Tuning a minibinder against a Hexamita inflata EF hand protein

The target is an EF hand domain-containing protein from Hexamita inflata, possibly just one domain of it.

Target sequence: MNKVQMIRNEIYTDAFNSIDLNKSNGISRDQISVYLNRVLKNIDVDIEQAMGILDVMNIASDAKINVNQFLQFMYIFENAELEQVSSICFYLSDTNFSGKIDKNELRGMFVKLNIPADDEDVIEIVNNLGELELDYEQFTEFISTLVD

The starting design, an 87-residue minibinder: MKRKGKVSLKKLAAFFIEYGRFHLSFWENHPGENAPFDEDFLEALEEIKELLEESDEEDAEELYEEFEELLEEYRRVLRELEEERER

Predicted starting complex, target first:
Amino acid sequence: MNKVQMIRNEIYTDAFNSIDLNKSNGISRDQISVYLNRVLKNIDVDIEQAMGILDVMNIASDAKINVNQFLQFMYIFENAELEQVSSICFYLSDTNFSGKIDKNELRGMFVKLNIPADDEDVIEIVNNLGELELDYEQFTEFISTLVD
Amino acid sequence: MKRKGKVSLKKLAAFFIEYGRFHLSFWENHPGENAPFDEDFLEALEEIKELLEESDEEDAEELYEEFEELLEEYRRVLRELEEERER
């Protein structure tokens, strides 16, 4: 984990703690929306579209979000192309925030995308990847070959 | 490439600035033994500032100026607290 990534997690953990005044390790979707609108008021970003990330994370609309879920949400929000479910899924699978996913994360993501595990192209890329990892650009190139 | 899909640096910068402003303001109003920014945070601010300087995006220059203002305010408060302690 590089230094910028460590500091980012510190900043978002601090933000979570400033919202979670009851120290319950749980904040609401509305509280996240208020935070984003305050910080990003001068930036042209669709906050309502960003809140849709929580739906892809399978978090119910009335559920509280813990700090780990908040960190994951912020990571996806910063990096994903929010109009593309595959992009959100890539960054959702990247639980280490490294910008890369390994073969196990790739398998899990194909399940979320309804890409069969017995697909020959899926088996081939997972086997060829070995101990290596895919970054987002490599992932998008691969996906473009699967979904012509 | 769409402009909306490439706002990652600006988002990151905005969150760093918000953190910095909040904690500097808190520290200035509740002076204590601990400064709000450690070496790692200051280094990260400099790294982001350099990336903003290299960017040709519309809002990058404004965010760069906000980073400069944050750092200048931090140095000013440090200097003022040091001077008060020596009086």
């Amino acid at each position: 984990m590089n230094k910028v990534q460590m500091i980012r997690n510190e900043i978002y953990t601090d933000a979570f703690n400033s919202i979670d005044l009851n120290k319950s390790n749980g904040i609401s979707r509305d509280q996240i929306s208020v935070y984003l609108n305050r910080v990003l008021k001068n930036i042209d970003v669709d906050i309502e579209q960003a809140m849709g990330i929580l739906d892809v994370m399978n978090i119910a609309s009335d559920a509280k979000i813990n700090v780990n879920q908040f960190l994951q949400f912020m990571y996806i929000f910063e990096n994903a192309e929010l109009e593309q479910v595959s992009s959100i899924c890539f960054y959702l699978s990247d639980t280490n925030f490294s910008g890369k996913i390994d073969k196990n994360e790739l398998r899990g993501m194909f399940v979320k995308l309804n890409i069969p595990a017995d697909d020959e192209d899926v088996i081939e890329i997972v086997n060829n990847l070995g101990e290596l990892e895919l970054d987002y650009e490599q992932f998008t190139e691969f996906i473009s070959t699967l979904v012509d | 490439m769409k402009r909306k899909g490439k706002v990652s640096l600006k988002k990151l910068a905005a969150f760093f600035i918000e953190y910095g402003r909040f904690h500097l303001s808190f520290w200035e109003n509740h002076p204590g033994e601990n400064a709000p920014f450690d070496e790692d945070f200051l280094e990260a601010l400099e790294e982001i500032k350099e990336l903003l300087e290299e960017s040709d995006e519309e809002d990058a220059e404004e965010l760069y100026e906000e980073f400069e203002e944050l750092l200048e305010e931090y140095r000013r408060v440090l200097r003022e607290l040091e001077e008060e302690r020596e009086r």

The binder's first helix lays Phe15 against a largely hydrophobic target patch including Tyr12, Val39, Leu40 and Phe77, and pairs Glu18 with the target's Arg38. Its second helix meets the target's Lys3 and Ile7. All structures here are predicted, and all outcomes are computed from them rather than measured. Mutations are always in the binder.

1. What do S8A, K11I and F15V do, when Ser8 hydrogen-bonds to the target's Glu78 backbone, Lys11 touches its Val45 and Phe77, and Phe15 covers that patch? Computed binding goes up, making this the running best. The binder's Ala8 and Ile11 pack on target Glu78, Ile11 also on Phe77, and Val15 on target Ile11, Tyr12 and Val39. Compact nonpolar side chains may seat the helix better.

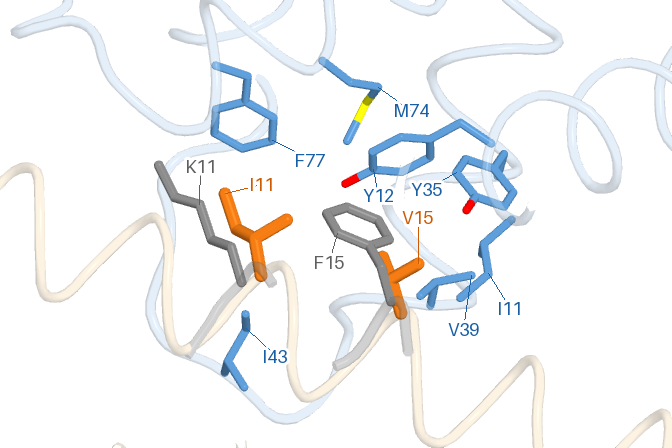
F15V and K11I near target Tyr12, Val39 and Phe77, with old side chains gray, new ones orange and target residues blue. Each close-up shows one of several predicted models, with close polar atoms joined by dashes; the discussion ignores those that don't recur across predictions.

2. How about H23N, F41L and D59N? His23 hydrogen-bonds to the target's Asp14, Phe41 rests on its Ile7, and Asp59 grazes its Ile43 and Asp44. Computed binding goes down. Asn59 gains a hydrogen bond to the target's Asp44 backbone and Leu41 still meets Ile7, but Asn23 loses hold of Asp14, a possible cost.

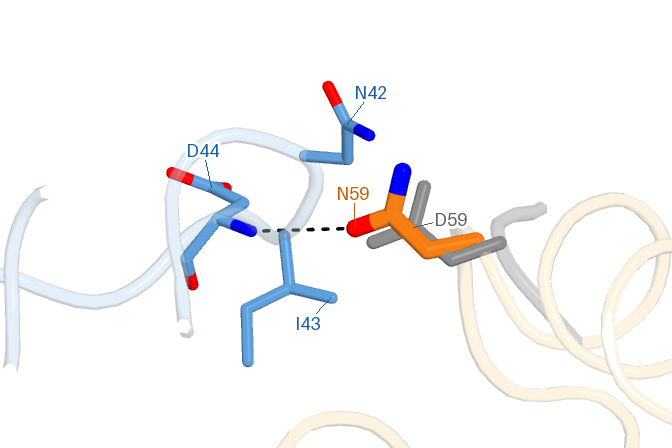
D59N beside target Asn42, Ile43 and Asp44.

3. Leu12, His23 and Leu63 touch the target's Arg8, Asp14 and Ile43, respectively. What follows from L12V, H23Y and L63I? Computed binding drops sharply. No reliable placement of the binder emerges, so contacts cannot explain why.

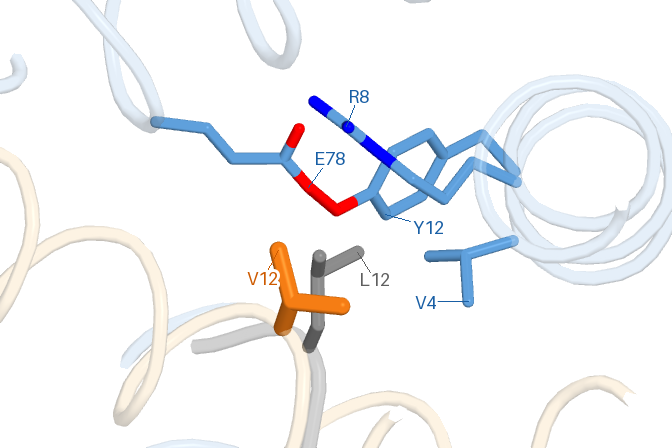
L12V near target Val4, Arg8, Tyr12 and Glu78.

4. How do I11V, F41M and E47R fare, given that Ile11 packs on the target's Phe77 and Glu78, Phe41 on its Ile7, and Glu47 on its Val4? Down goes computed binding. Val11 trades Glu78 for target Tyr12 and Leu40, while the other two keep their packing partners. Arginine near the target's Lys3 may be unwelcome.

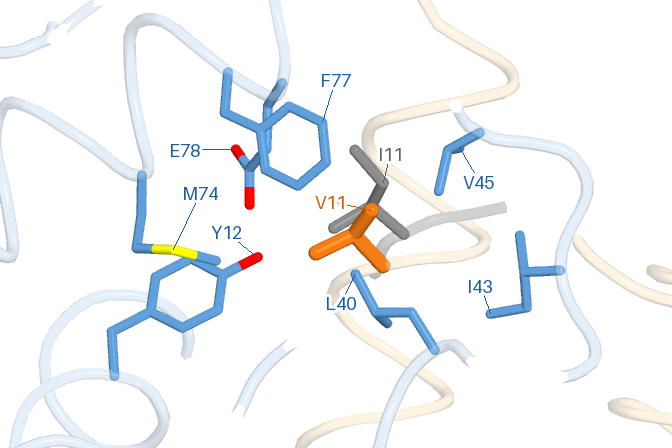
I11V among target Tyr12, Leu40, Phe77 and Glu78.

5. What if I11V comes with A14H, E18R and L51Y? Ile11 meets the target's Phe77 and Glu78, Ala14 skims its Val39, Leu40 and Ile43, Glu18 pairs with its Arg38, and Leu51 has no regular partner. Computed binding falls steeply, with no trustworthy pose. Turning a salt bridge into two facing arginines is one plausible cause.

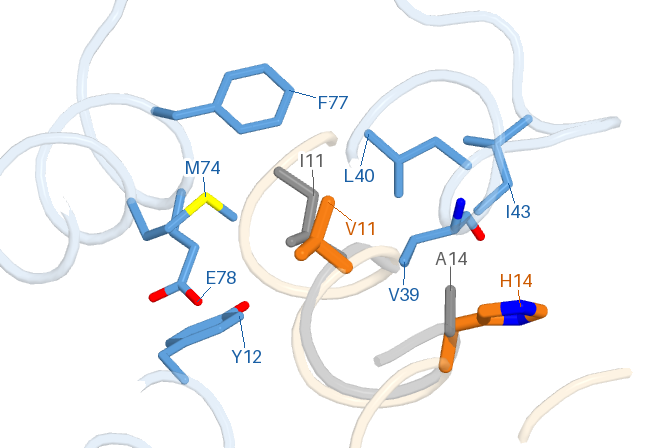
I11V and A14H near target Val39, Leu40 and Phe77.

6. Phe16 spans the target's Val4, Ile7, Arg8 and Ile11, Tyr19 touches its Ile11 and Asp14, and Trp27 makes no lasting contact. What comes of F16A, Y19T and W27M? Computed binding rises, and all three are kept. The pose shifts: Ala16 retains target Ile11, Thr19 retains Asp14, and the binder's Leu12 gains target Ile11 and Tyr12. Removing bulky rings probably lets the helix resettle.

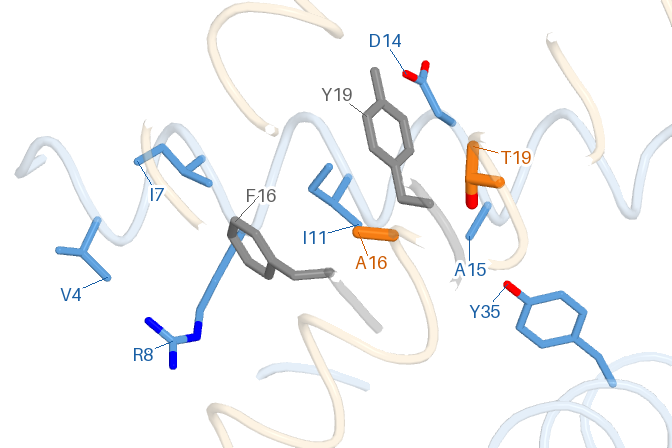
F16A and Y19T against target Ile7, Ile11 and Asp14.

7. What happens with K10L, A14K, E18D and L51M? Lys10 lies on the target's Ile43, Ala14 brushes its Val39, Leu40 and Ile43, Glu18 bridges to its Arg38, and Leu51 touches its Val4. Computed binding goes up, giving a new running best. Asp18 preserves the bridge, while Leu10 and Met51 make only faint contact. Lys14 packs on target Leu40 and Ile43, where its long aliphatic stem may help.

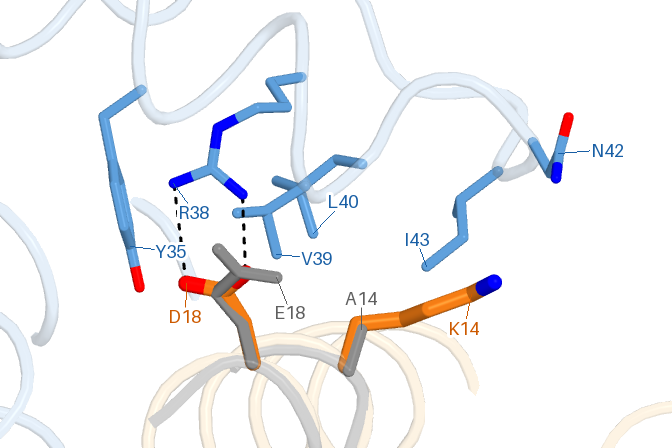
E18D and A14K beside target Arg38, Val39, Leu40 and Ile43.

8. Do R3K, A8E, E47D and I48M matter? Arg3 has no steady partner, Ala8 touches the target's Glu78, Glu47 pairs with its Lys3, and Ile48 packs on its Ile7 and Ile11. Computed binding holds about level, and the running best stands. Each replacement keeps the same partners, which may be why.

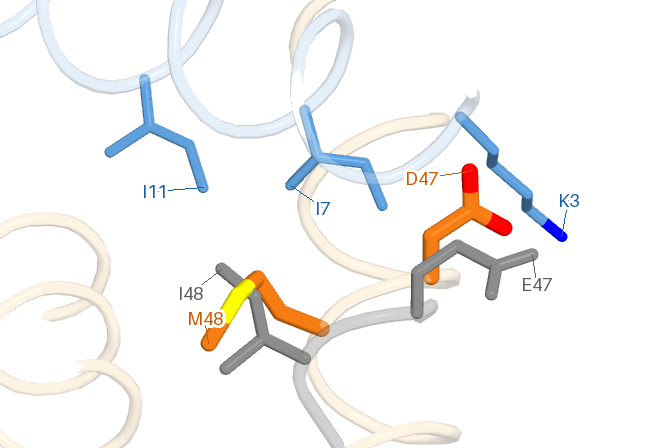
E47D and I48M near target Lys3, Ile7 and Ile11.

9. Leu9 is clear of the target, Asp40 sits by the target's like-charged Glu10, Phe41 packs on its Glu10, Ile11 and Asp14, and Glu47 bridges to its Lys3. Where do L9F, D40N, F41M and E47M lead? Computed binding declines. Asn40 removes the like-charge pairing, but Met47 forfeits the salt bridge and Met41 loses target Glu10, perhaps outweighing that relief.

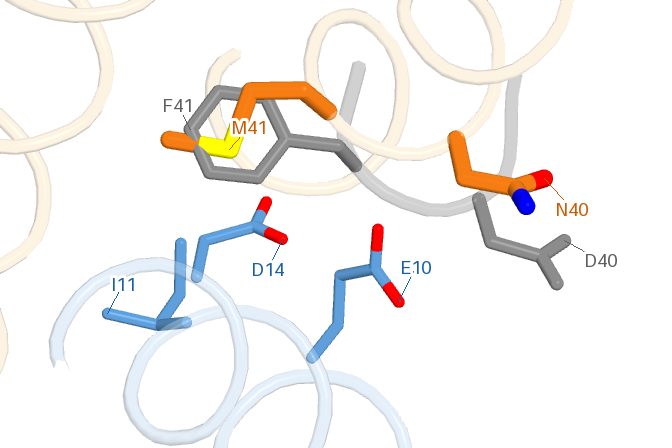
F41M and D40N beside target Glu10, Ile11 and Asp14.

10. What about R3S, L12P and E80I, where only Leu12 has steady contacts, with the target's Arg8, Ile11 and Tyr12? Computed binding plunges. Pro12 keeps Arg8 and reaches target Glu78 but gives up Ile11 and Tyr12. Proline also lacks a backbone NH and likely disturbs the helix.

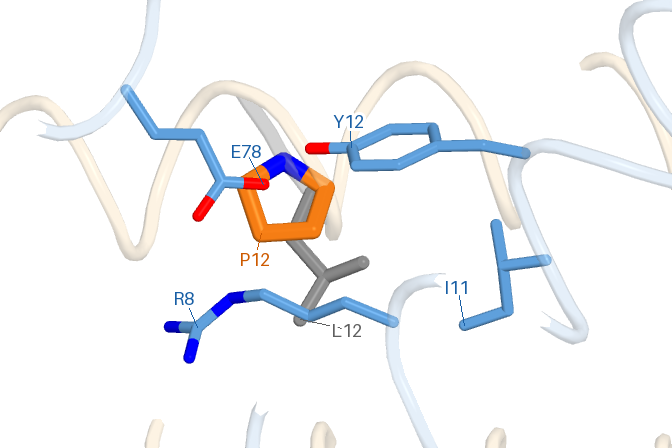
L12P near target Arg8, Ile11, Tyr12 and Glu78.

11. How does the design take L12K, F22V, L45A and E47K? Leu12 touches the target's Arg8, Ile11 and Tyr12, Phe22 its Ser18 and Leu21, and Leu45 just reaches its Ile11, while Glu47 pairs with its Lys3. Computed binding goes down. Lys12 bridges to target Glu78 but sits near Arg8, Val22 loses contact, and Lys47 loses the Lys3 bridge. The new charge pair apparently cannot repay these losses.

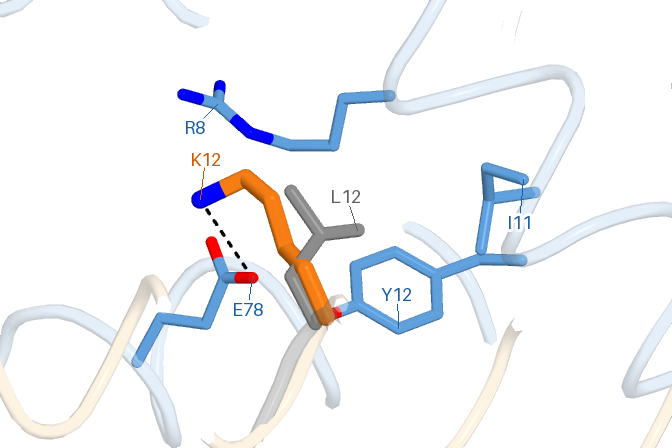
L12K among target Arg8, Tyr12 and Glu78.

12. His23 packs on the target's Asp14, Phe37 grazes it, and Ile48 rests on its Ile7 and Ile11. What do H23K, F37S and I48V bring? Computed binding climbs, and this becomes the running best. All three replacements touch only lightly, so their contacts hardly explain it. Elsewhere the binder's Thr19 gains target Ala15, and its Asp38 no longer sits near target Glu10, possibly easing repulsion.

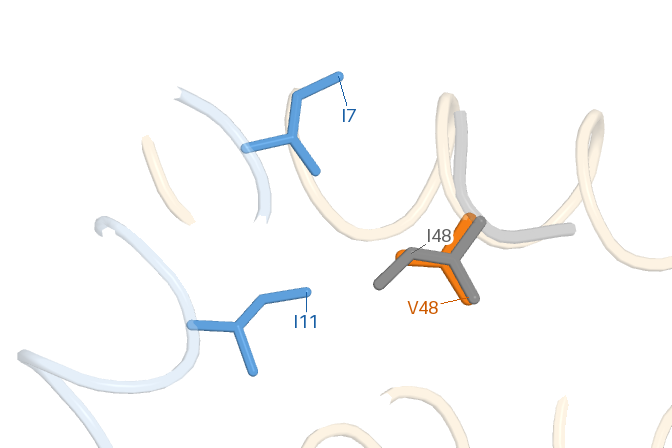
I48V beside target Ile7 and Ile11.

13. What is the effect of K2R, L10M, I11F and D40E? Lys2 has no regular partner, Leu10 touches the target's Ile43, Ile11 its Leu40 and Phe77, and Asp40 its Glu10. Computed binding decreases. Phe11 adds target Ile43, Val45 and Glu78, yet Met10 loosens and Glu40 keeps the like charge without the packing. The ring may be too bulky here.

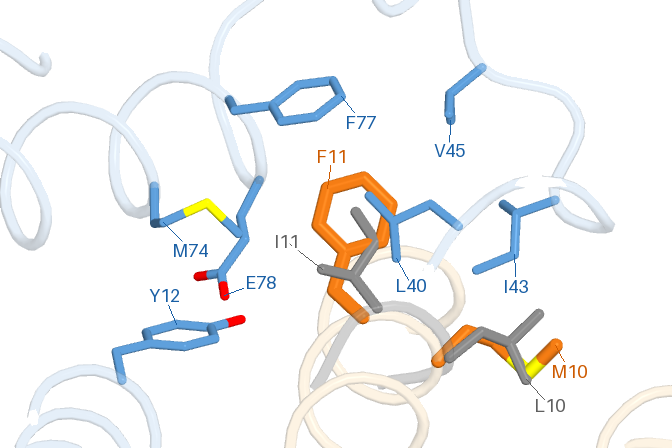
I11F and L10M near target Leu40, Ile43, Val45 and Phe77.

14. Ile11 packs on the target's Leu40 and Phe77, Lys14 on its Val39, Leu40 and Ile43, Phe41 on its Ile11 and Asp14, and Met51 on its Val4. How will I11S, K14R, F41Q and M51F do? Computed binding goes far down. Ser11 hydrogen-bonds to target Tyr12, Arg14 keeps only Leu40, Gln41 hardly makes contact, and Phe51 stays on Val4. Lost hydrophobic packing is the likely cost.

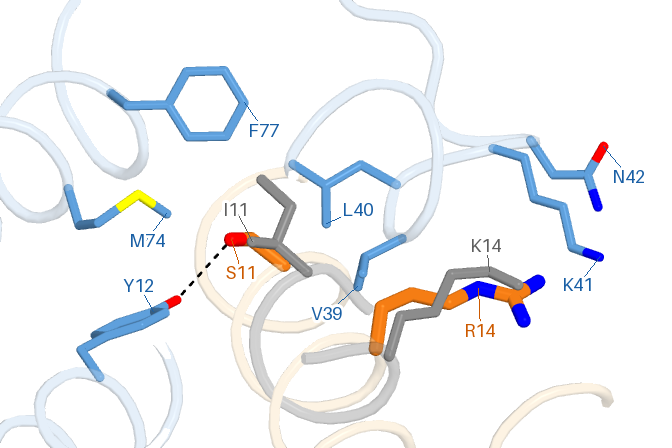
I11S and K14R near target Tyr12, Leu40 and Phe77.

15. And A8R, L12F, D18V and F41M? Ala8 touches the target's Glu78, Leu12 its Arg8, Ile11 and Tyr12, Asp18 its Arg38 and Val39, and Phe41 its Ile11 and Asp14. The drop in computed binding is large. Arg8 of the binder hydrogen-bonds to target Asn79, Phe12 adds target Ile7, and Met41 keeps its partners. Val18, however, cannot form the Arg38 salt bridge, a likely contributor.

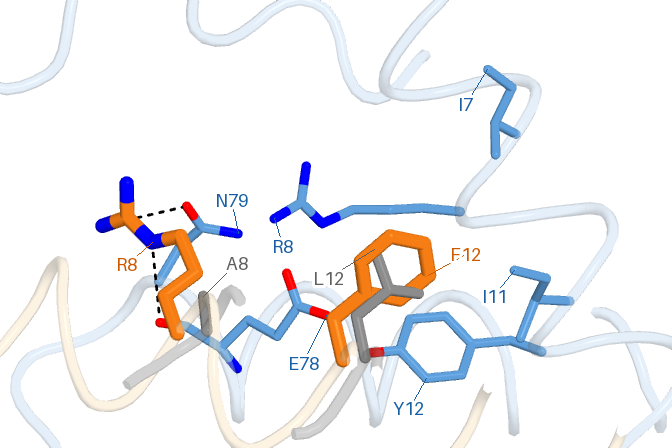
L12F and A8R near target Ile7, Tyr12, Glu78 and Asn79.

16. Arg3, Leu42 and Glu58 all lack steady target contact, so what do R3S, L42Y and E58P change? Computed binding is essentially unchanged, and they are not kept. The replacements stay off the interface too, probably explaining the tie.

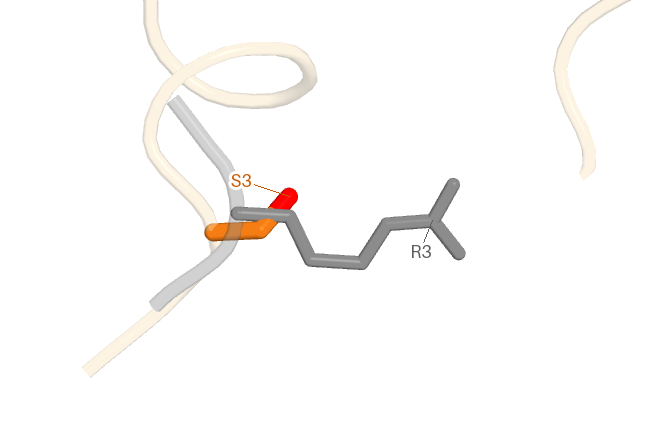
R3S, with no target residue close enough to draw.

The best design overall comes from round 12 and also carries the mutations of rounds 1, 6 and 7. Its computed binding is far above the start's, and its interface is confidently predicted.

Final sequence: MKRKGKVALLILAKVAIDTGRFKLSFMENHPGENAPSDEDFLEALEEVKEMLEESDEEDAEELYEEFEELLEEYRRVLRELEEERER

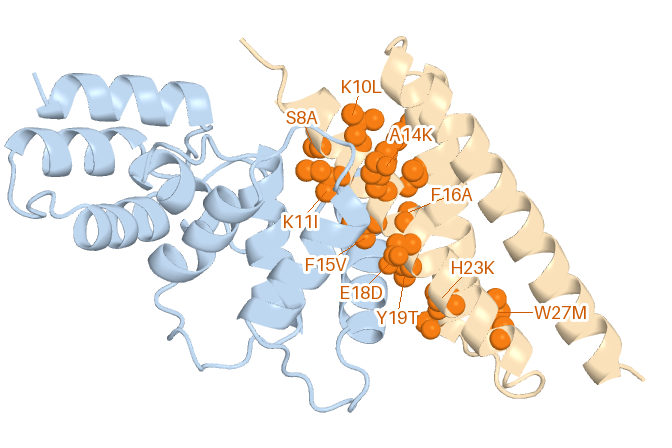
The final complex, target pale blue and binder pale orange, with side chains that differ from the start as orange spheres.

Mutations always came in groups, so individual preferences are inferences. On the binder's first helix, the predictions favor medium aliphatic side chains: Ile11 against target Leu40 and Phe77, and Leu12 against target Arg8, Ile11 and Tyr12. They favor small residues at binder positions 15, 16 and 19, Lys14 lying across target Val39, Leu40 and Ile43, and Phe22 by target Leu21. On the second helix, they favor Phe41 over target Ile11 and Asp14. Acids at binder positions 18 and 47 complement target Arg38 and Lys3.

The predictions disfavor removing or reversing those charges, replacing Phe41, and putting smaller, aromatic or polar residues at binder positions 11 and 12, or proline at 12. Extra contacts alone do not ensure stronger computed binding.